# Side-chain replacements in a minibinder against ribonuclease VapC

The target was ribonuclease VapC from Chloroflexota.

Target sequence: MRFVDTNIPLYAVSPHPEDILKRRVSRELLAQNTDQLALSVQVLGELYFQVTRPTRSGTLTHNEAVTVIEELKRHHVQPLTPETFDMAMHYRESFGLSYWDCLILAAAKQSECDAVYSEDMSASQDYDGIRVINPFAAASELAPV

Starting binder sequence: MTRSELREALKSLYYFVQYAKDNGIELSEEQKSELRRAILLIILGFARNGWSADDELEEKEQAIWEFLD

Modelled complex:
């Protein structure tokens, strides 16, 4: 199981020409079987917020954003629980990552992921047996999956 | 929908966009939203089935997005 950070679906639906390569990589990654990928309620919430921002170029309406999110819910969606928060606090003490990155790691751990696909987290590091992979830096790693 | 139907749907949107551009047709925000939803459903239909778009379809998709911007 591999966890998908917010930037992946955000690129997958991007209308911007400068994002074409990352959009392609993100769509190929999201095309994997439903038992291969996990997201969390946090990722869906962050995605909704970012695609509906009034100041975003190419802003989506509520209905458009919900259409995208409903399709993503075909993958495993990890709930946010008090246990998720407790685990994130331990990760913050152990690794010194941001609050939001600690929640991503906690959700990835609870969904039994061995890796997180993320552009913004410290790539090529291992956190509690969870490896951070930047899929845009190593596009050839995505071709065989 | 089949891959062929999704391809034809994307091409049909592209040809409508080209017609609108060539004739100076301006869409309302409601009409633009309907087109955004249509293209999102087509894109997600390809992704759902593990189907990649070729370079021709990618160019058509980008032209639609630019019109809607």
């Amino acid at each position: 199981m591999r966890f998908v950070d917010t930037n992946i679906p955000l690129y997958a639906v991007s209308p911007h020409p400068e994002d074409i390569l990352k959009r392609r990589v993100s769509r190929e990654l999201l095309a994997q079987n439903t038992d291969q990928l996990a997201l969390s309620v946090q990722v869906l919430g962050e995605l909704y917020f970012q695609v509906t921002r009034p100041t975003r170029s190419g802003t989506l309406t509520h209905n458009e954003a919900v259409t995208v999110i409903e399709e993503l819910k075909r993958h495993h969606v990890q709930p946010l629980t008090p246990e998720t928060f407790d685990m994130a606090m331990h990760y913050r003490e152990s690794f010194g990552l941001s609050y939001w990155d600690c929640l991503i790691l906690a959700a990835a751990k609870q969904s039994e992921c061995d890796a997180v696909y993320s552009e913004d987290m410290s790539a090529s590091q291992d956190y509690d047996g969870i490896r951070v992979i930047n899929p845009f830096a190593a596009a050839s790693e995505l071709a065989p999956v | 929908m089949t891959r062929s139907e999704l391809r034809e749907a994307l091409k049909s949107l592209y040809y409508f966009v080209q017609y609108a551009k060539d004739n100076g047709i301006e869409l309302s925000e409601e009409q633009k939203s309907e087109l955004r939803r249509a293209i999102l459903l087509i894109i997600l239909g390809f992704a759902r089935n593990g189907w990649s778009a070729d370079d021709e379809l990618e160019e058509k998709e980008q032209a639609i997005w630019e019109f809607l911007d």

All structures and outcomes reported here are predictions from a structural model and have not been verified by measurement.

Round 1. The replacement L40→F was tried, and predicted binding to the target dropped. In the second helix of the binder, L40 had rested against target residues V13, L60 and V68. With phenylalanine there, the model could not place the binder reliably, which suggested that this hydrophobic patch had too little room for a rigid ring. The starting design remained the parent sequence.

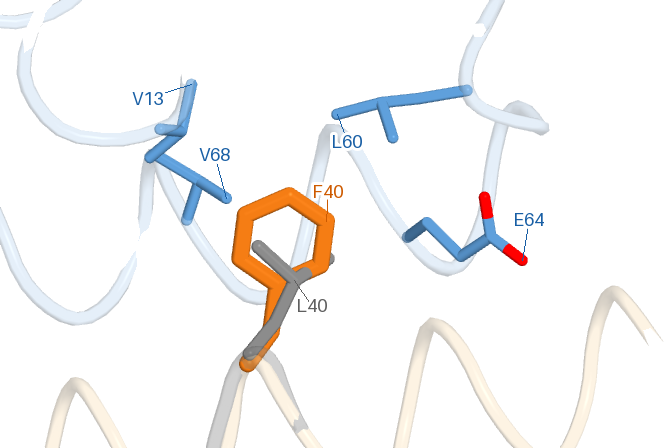
L40→F, overlaid on the earlier design's pose near target V13, L60, E64 and V68, with the old side chain in gray, the new one in orange and target residues in blue. Throughout, dashed lines are the polar contacts of just the one model drawn; the description keeps to bonds found in a majority of the models.

Round 2. Introduced into the same helix, R48→A was a neutral change for predicted binding. The arginine had formed a salt bridge with target E71 while lying against the like-charged target R74. Alanine still touched R74, and binder L41 gained contact with E71. Losing an attraction and a repulsion together may have left little net effect. The replacement was not kept.

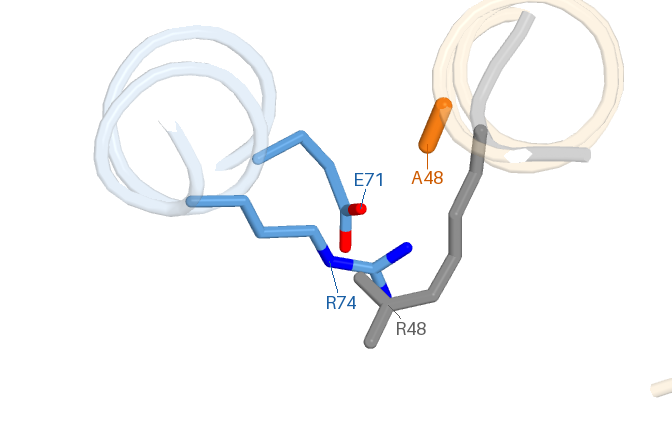
R48→A beside target E71 and R74.

Round 3. Together, L40→F and E58→A weakened predicted affinity for the target. E58, in the binder's third helix, had lain against target I20 and R24 and formed a salt bridge with the latter. No reliable binding pose emerged. Because L40→F had done the same alone, nothing could be concluded about E58→A, and both were discarded.

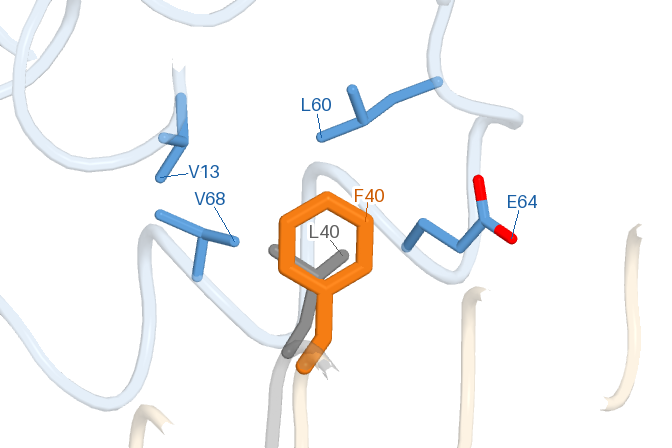
L40→F among target V13, L60, E64 and V68.

Round 4. L44→I appeared to leave modelled affinity about where it was. Leucine at this position in the second helix had contacted target V68 and E71, whereas isoleucine contacted T67 and E71. A side chain of equal size and different branching seemed merely to trade one neighbor for another. The parent sequence was unchanged.

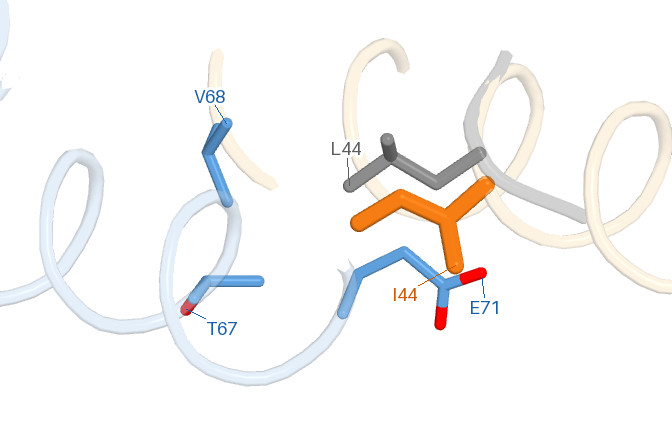
L44→I near target T67, V68 and E71.

Round 5. The binder carrying L44→Y and R48→Y underperformed the parent sequence in predicted binding. The original residues had contacted target V68, E71 and R74, but the variant could not be positioned with confidence. Two bulky, hydroxyl-bearing rings one helical turn apart may have been hard to accommodate, although neither was tested separately. Both were dropped.

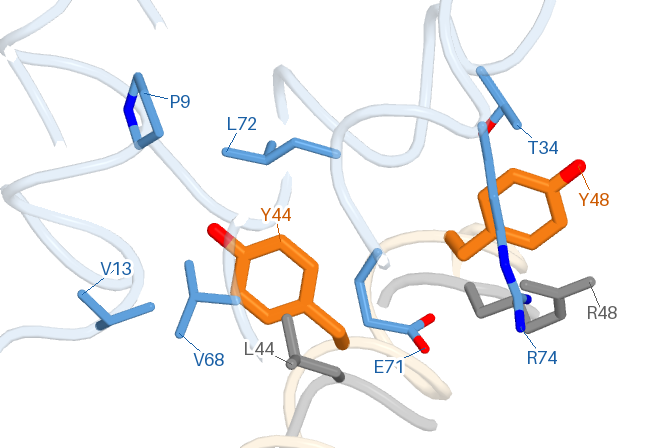
L44→Y and R48→Y with target P9, V13, T34, V68, E71, L72 and R74.

Round 6. When L44→F was tried, binding to the target rose, according to the model. Phenylalanine preserved the leucine's contacts with target V68 and E71 and also reached V13 and L72, while binder A47 came to rest against target A31. The larger nonpolar side chain probably filled a hydrophobic recess that leucine and isoleucine had occupied only in part. This variant became the parent sequence.

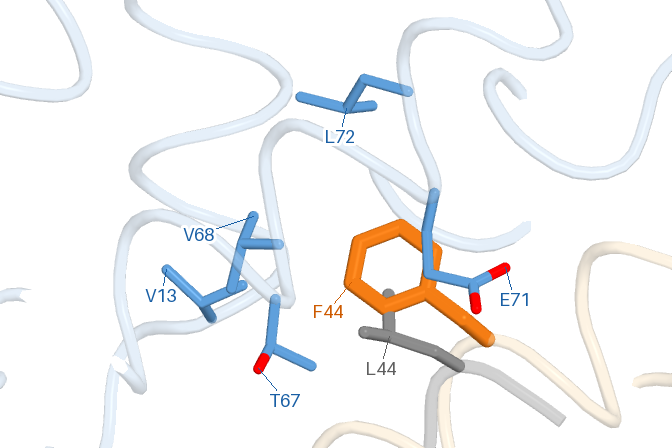
L44→F amid target V13, T67, V68, E71 and L72.

Round 7. Introduced into the second helix, L41→K was a setback for predicted binding. Both leucine and lysine lay against target T67, so the contacts alone did not explain the result. One possibility was the cost of partly burying a charge, since the lysine formed no salt bridge with nearby target E71. Leucine was retained.

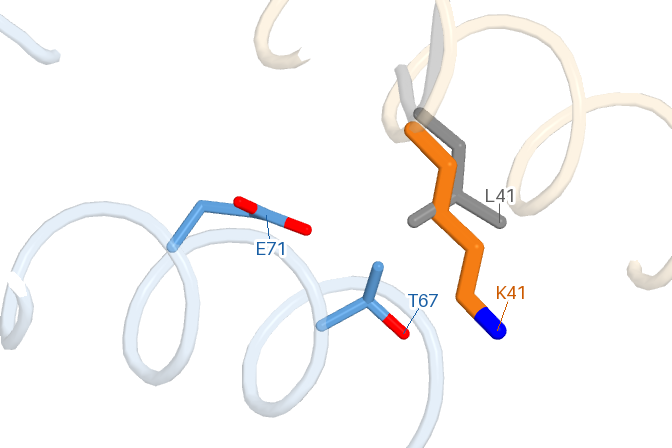
L41→K beside target T67 and E71.

Round 8. The replacement S52→V improved computed affinity for the target. In the loop after the binder's second helix, serine had only grazed target E28, whereas valine settled against it. Although glutamate ends in a charge, its methylene groups offer a nonpolar surface, which valine probably covered better. V52 was carried forward.

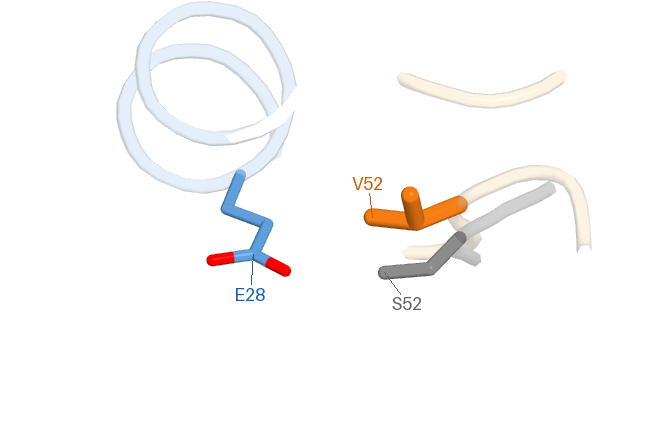
S52→V next to target E28.

Round 9. D22→N combined with F44→L appeared to leave predicted affinity far lower. Position 22, in the binder's first helix, made no persistent target contact with either residue. Leucine at 44 touched target T67, V68 and E71 but no longer reached V13 or L72, and binder A47 lost contact with target A31. Undoing the packing gained in round 6 was the likelier cause, though a contribution from D22→N could not be excluded. Neither was adopted.

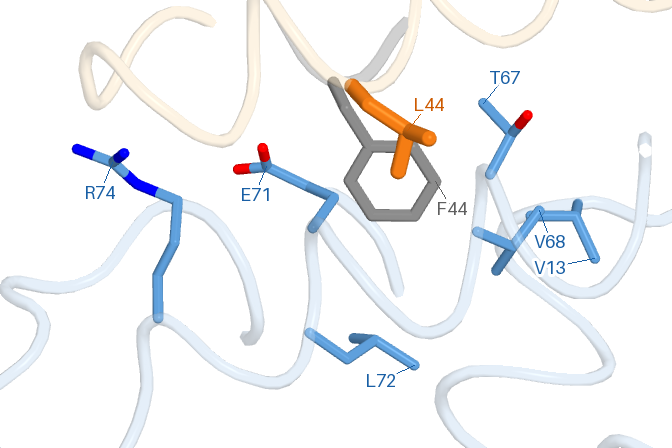
F44→L with target V13, T67, V68, E71, L72 and R74.

Round 10. The binder carrying R37→I roughly matched the parent sequence in modelled binding. The arginine, in the second helix, had lain against target T67 and formed a hydrogen bond with it. Isoleucine leaned on target E64 instead, and this packing apparently made up for the lost polar contact. The parent sequence stayed as it was.

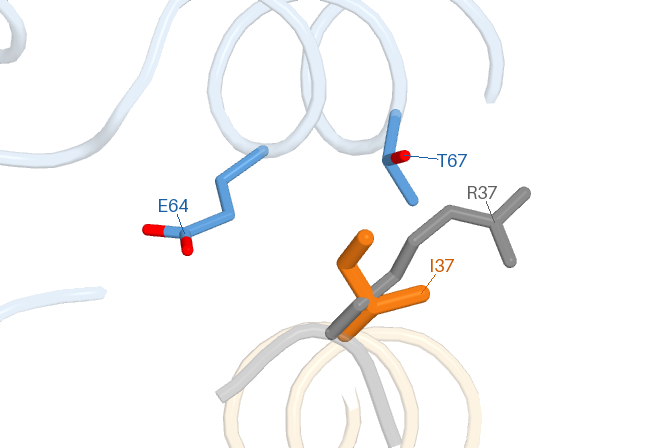
R37→I near target E64 and T67.

Round 11. With T2→S, predicted binding held steady. Neither threonine nor serine at this position, in the binder's N-terminal loop, made lasting contact with the target, consistent with the lack of effect. T2 was retained.

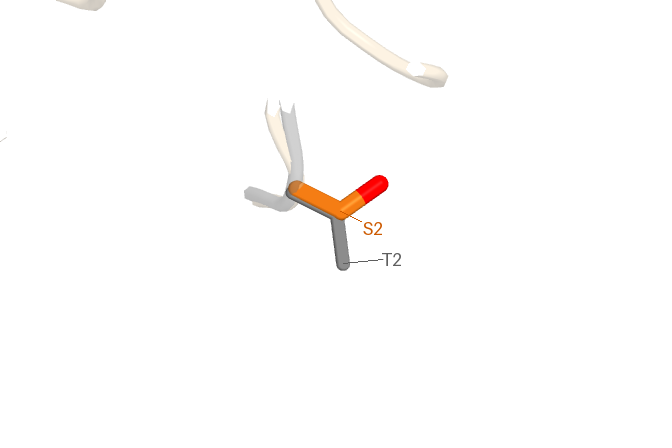
T2→S, with no target residue close enough to be drawn.

Round 12. Introduced together, R37→I and A47→M were an improvement for predicted binding. I37 again exchanged target T67 for E64. Late in the second helix, A47 had touched target A31 and formed a backbone hydrogen bond with R74. Methionine extended across target R27, L30 and A31, and binder L41 gained contact with target E71. Since R37→I alone had been neutral in the same parent sequence, the gain probably came from methionine, whose long, flexible side chain could cover nonpolar surface beyond the reach of alanine. Both replacements were kept.

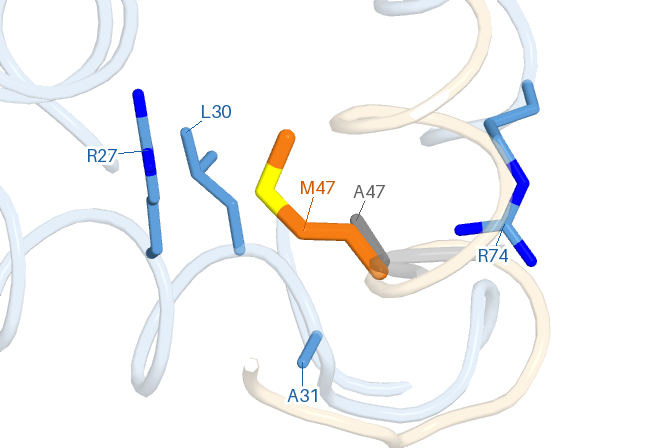
A47→M with target R27, L30, A31 and R74.

Round 13. The replacement Y15→R left computed affinity essentially as it was. This position in the binder's first helix had no stable contact with the target before or after, so the added charge presumably found no partner there. It was not carried forward.

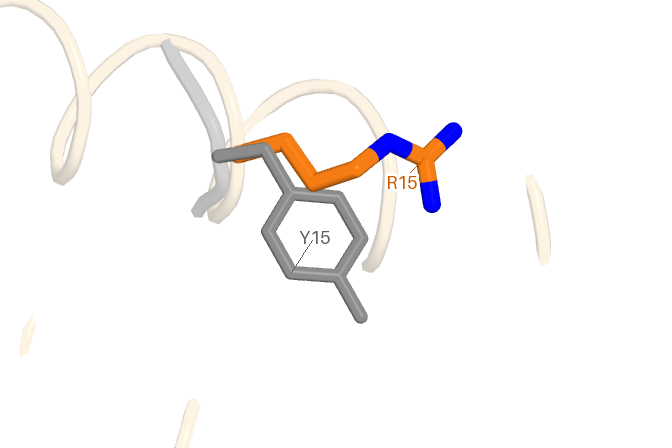
Y15→R, with no target residue within drawing range.

Round 14. I43→A together with W51→E appeared to leave predicted affinity higher. In the second helix, I43 had pressed against target R27, which alanine only brushed. Loop position 51 made marginal contact with target A31 as either tryptophan or glutamate. Elsewhere, binder V52 gained contact with target R27, and binder L40 lost contact with target V68. Removing bulk may have let the loop settle closer, but the contacts gave no clear explanation, and neither replacement was tested alone. Both entered the parent sequence.

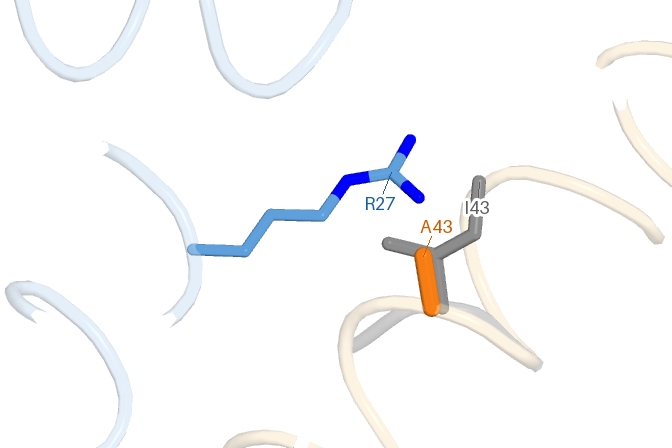
I43→A beside target R27.

Round 15. The binder carrying A43→Y and E58→Q fell far short of the parent sequence in predicted binding. Tyrosine reached target A12 and R27. Glutamine replaced the salt bridge to target R24 with a hydrogen bond and packing, and no longer touched I20. Binder L41, F44 and M47 also lost their contacts with target E71, V13 and R27, respectively. The ring may have displaced the second helix, and the neutral amide may have held R24 less firmly, but these effects could not be separated. Both replacements were rejected.

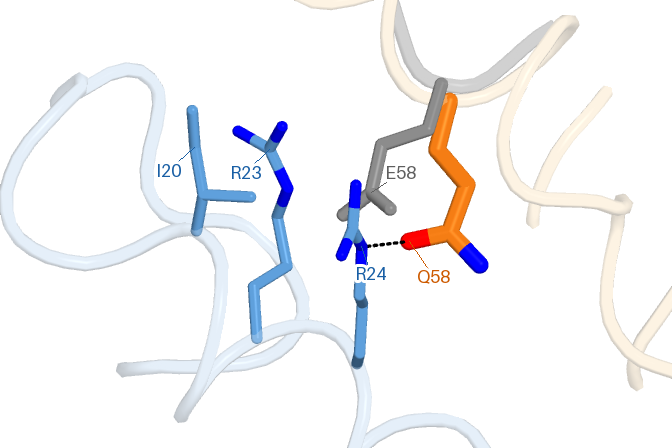
E58→Q near target I20, R23 and R24.

Round 16. When F44→L was tried alone, modelled binding dropped. Of the phenylalanine's target partners, V13, V68, E71 and L72, leucine kept only E71. Binder L40 regained target V68, but binder L41 lost E71. The result agreed with round 6 and supported the inference that this site needed the larger side chain. F44 was retained.

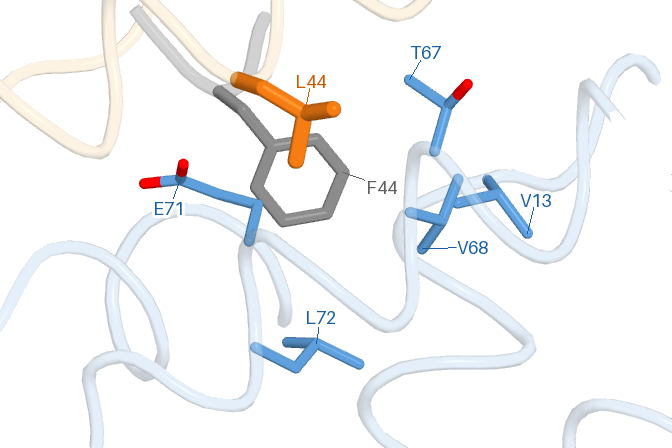
F44→L among target V13, T67, V68, E71 and L72.

The best design overall was the one obtained in round 14, which carried R37→I, I43→A, L44→F, A47→M, W51→E and S52→V. It was predicted to bind far better than the starting design, and its interface was modelled with confidence.

Final binder sequence: MTRSELREALKSLYYFVQYAKDNGIELSEEQKSELRIAILLIAFGFMRNGEVADDELEEKEQAIWEFLD

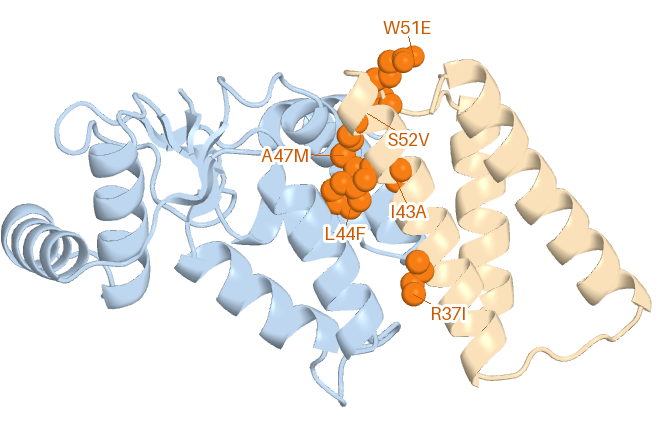
The whole final complex, with the target in pale blue, the binder in pale orange and side chains that differ from the starting design as orange spheres.

Against this target, the predictions favored nonpolar side chains of suitable size along the binder's second helix and the following loop. The best supported was phenylalanine at 44, against target V13, V68, E71 and L72. Methionine was favored at 47, across target R27, L30 and A31, as were valine at 52, against target R27 and E28, and leucine at 40 and 41. Positions 37 and 48 tolerated the loss of arginine, and the replacements at 2 and 15, away from the interface, made little difference.

Polar contacts flanked this core in the final model. Binder S33 and R36 engaged target E64, and binder R48 paired with target E71. In the third helix, acidic D55 and E58 paired with target R24 and E61 with target R27, while Q62 formed hydrogen bonds with target R23 and the backbone of P15, and W65 rested on P15. Apart from R48, none of these was tested alone.

The predictions argued against phenylalanine at 40, lysine at 41 and a return to leucine at 44. They also disfavored tyrosines at both 44 and 48, and tyrosine at 43 combined with glutamine at 58, though only as pairs.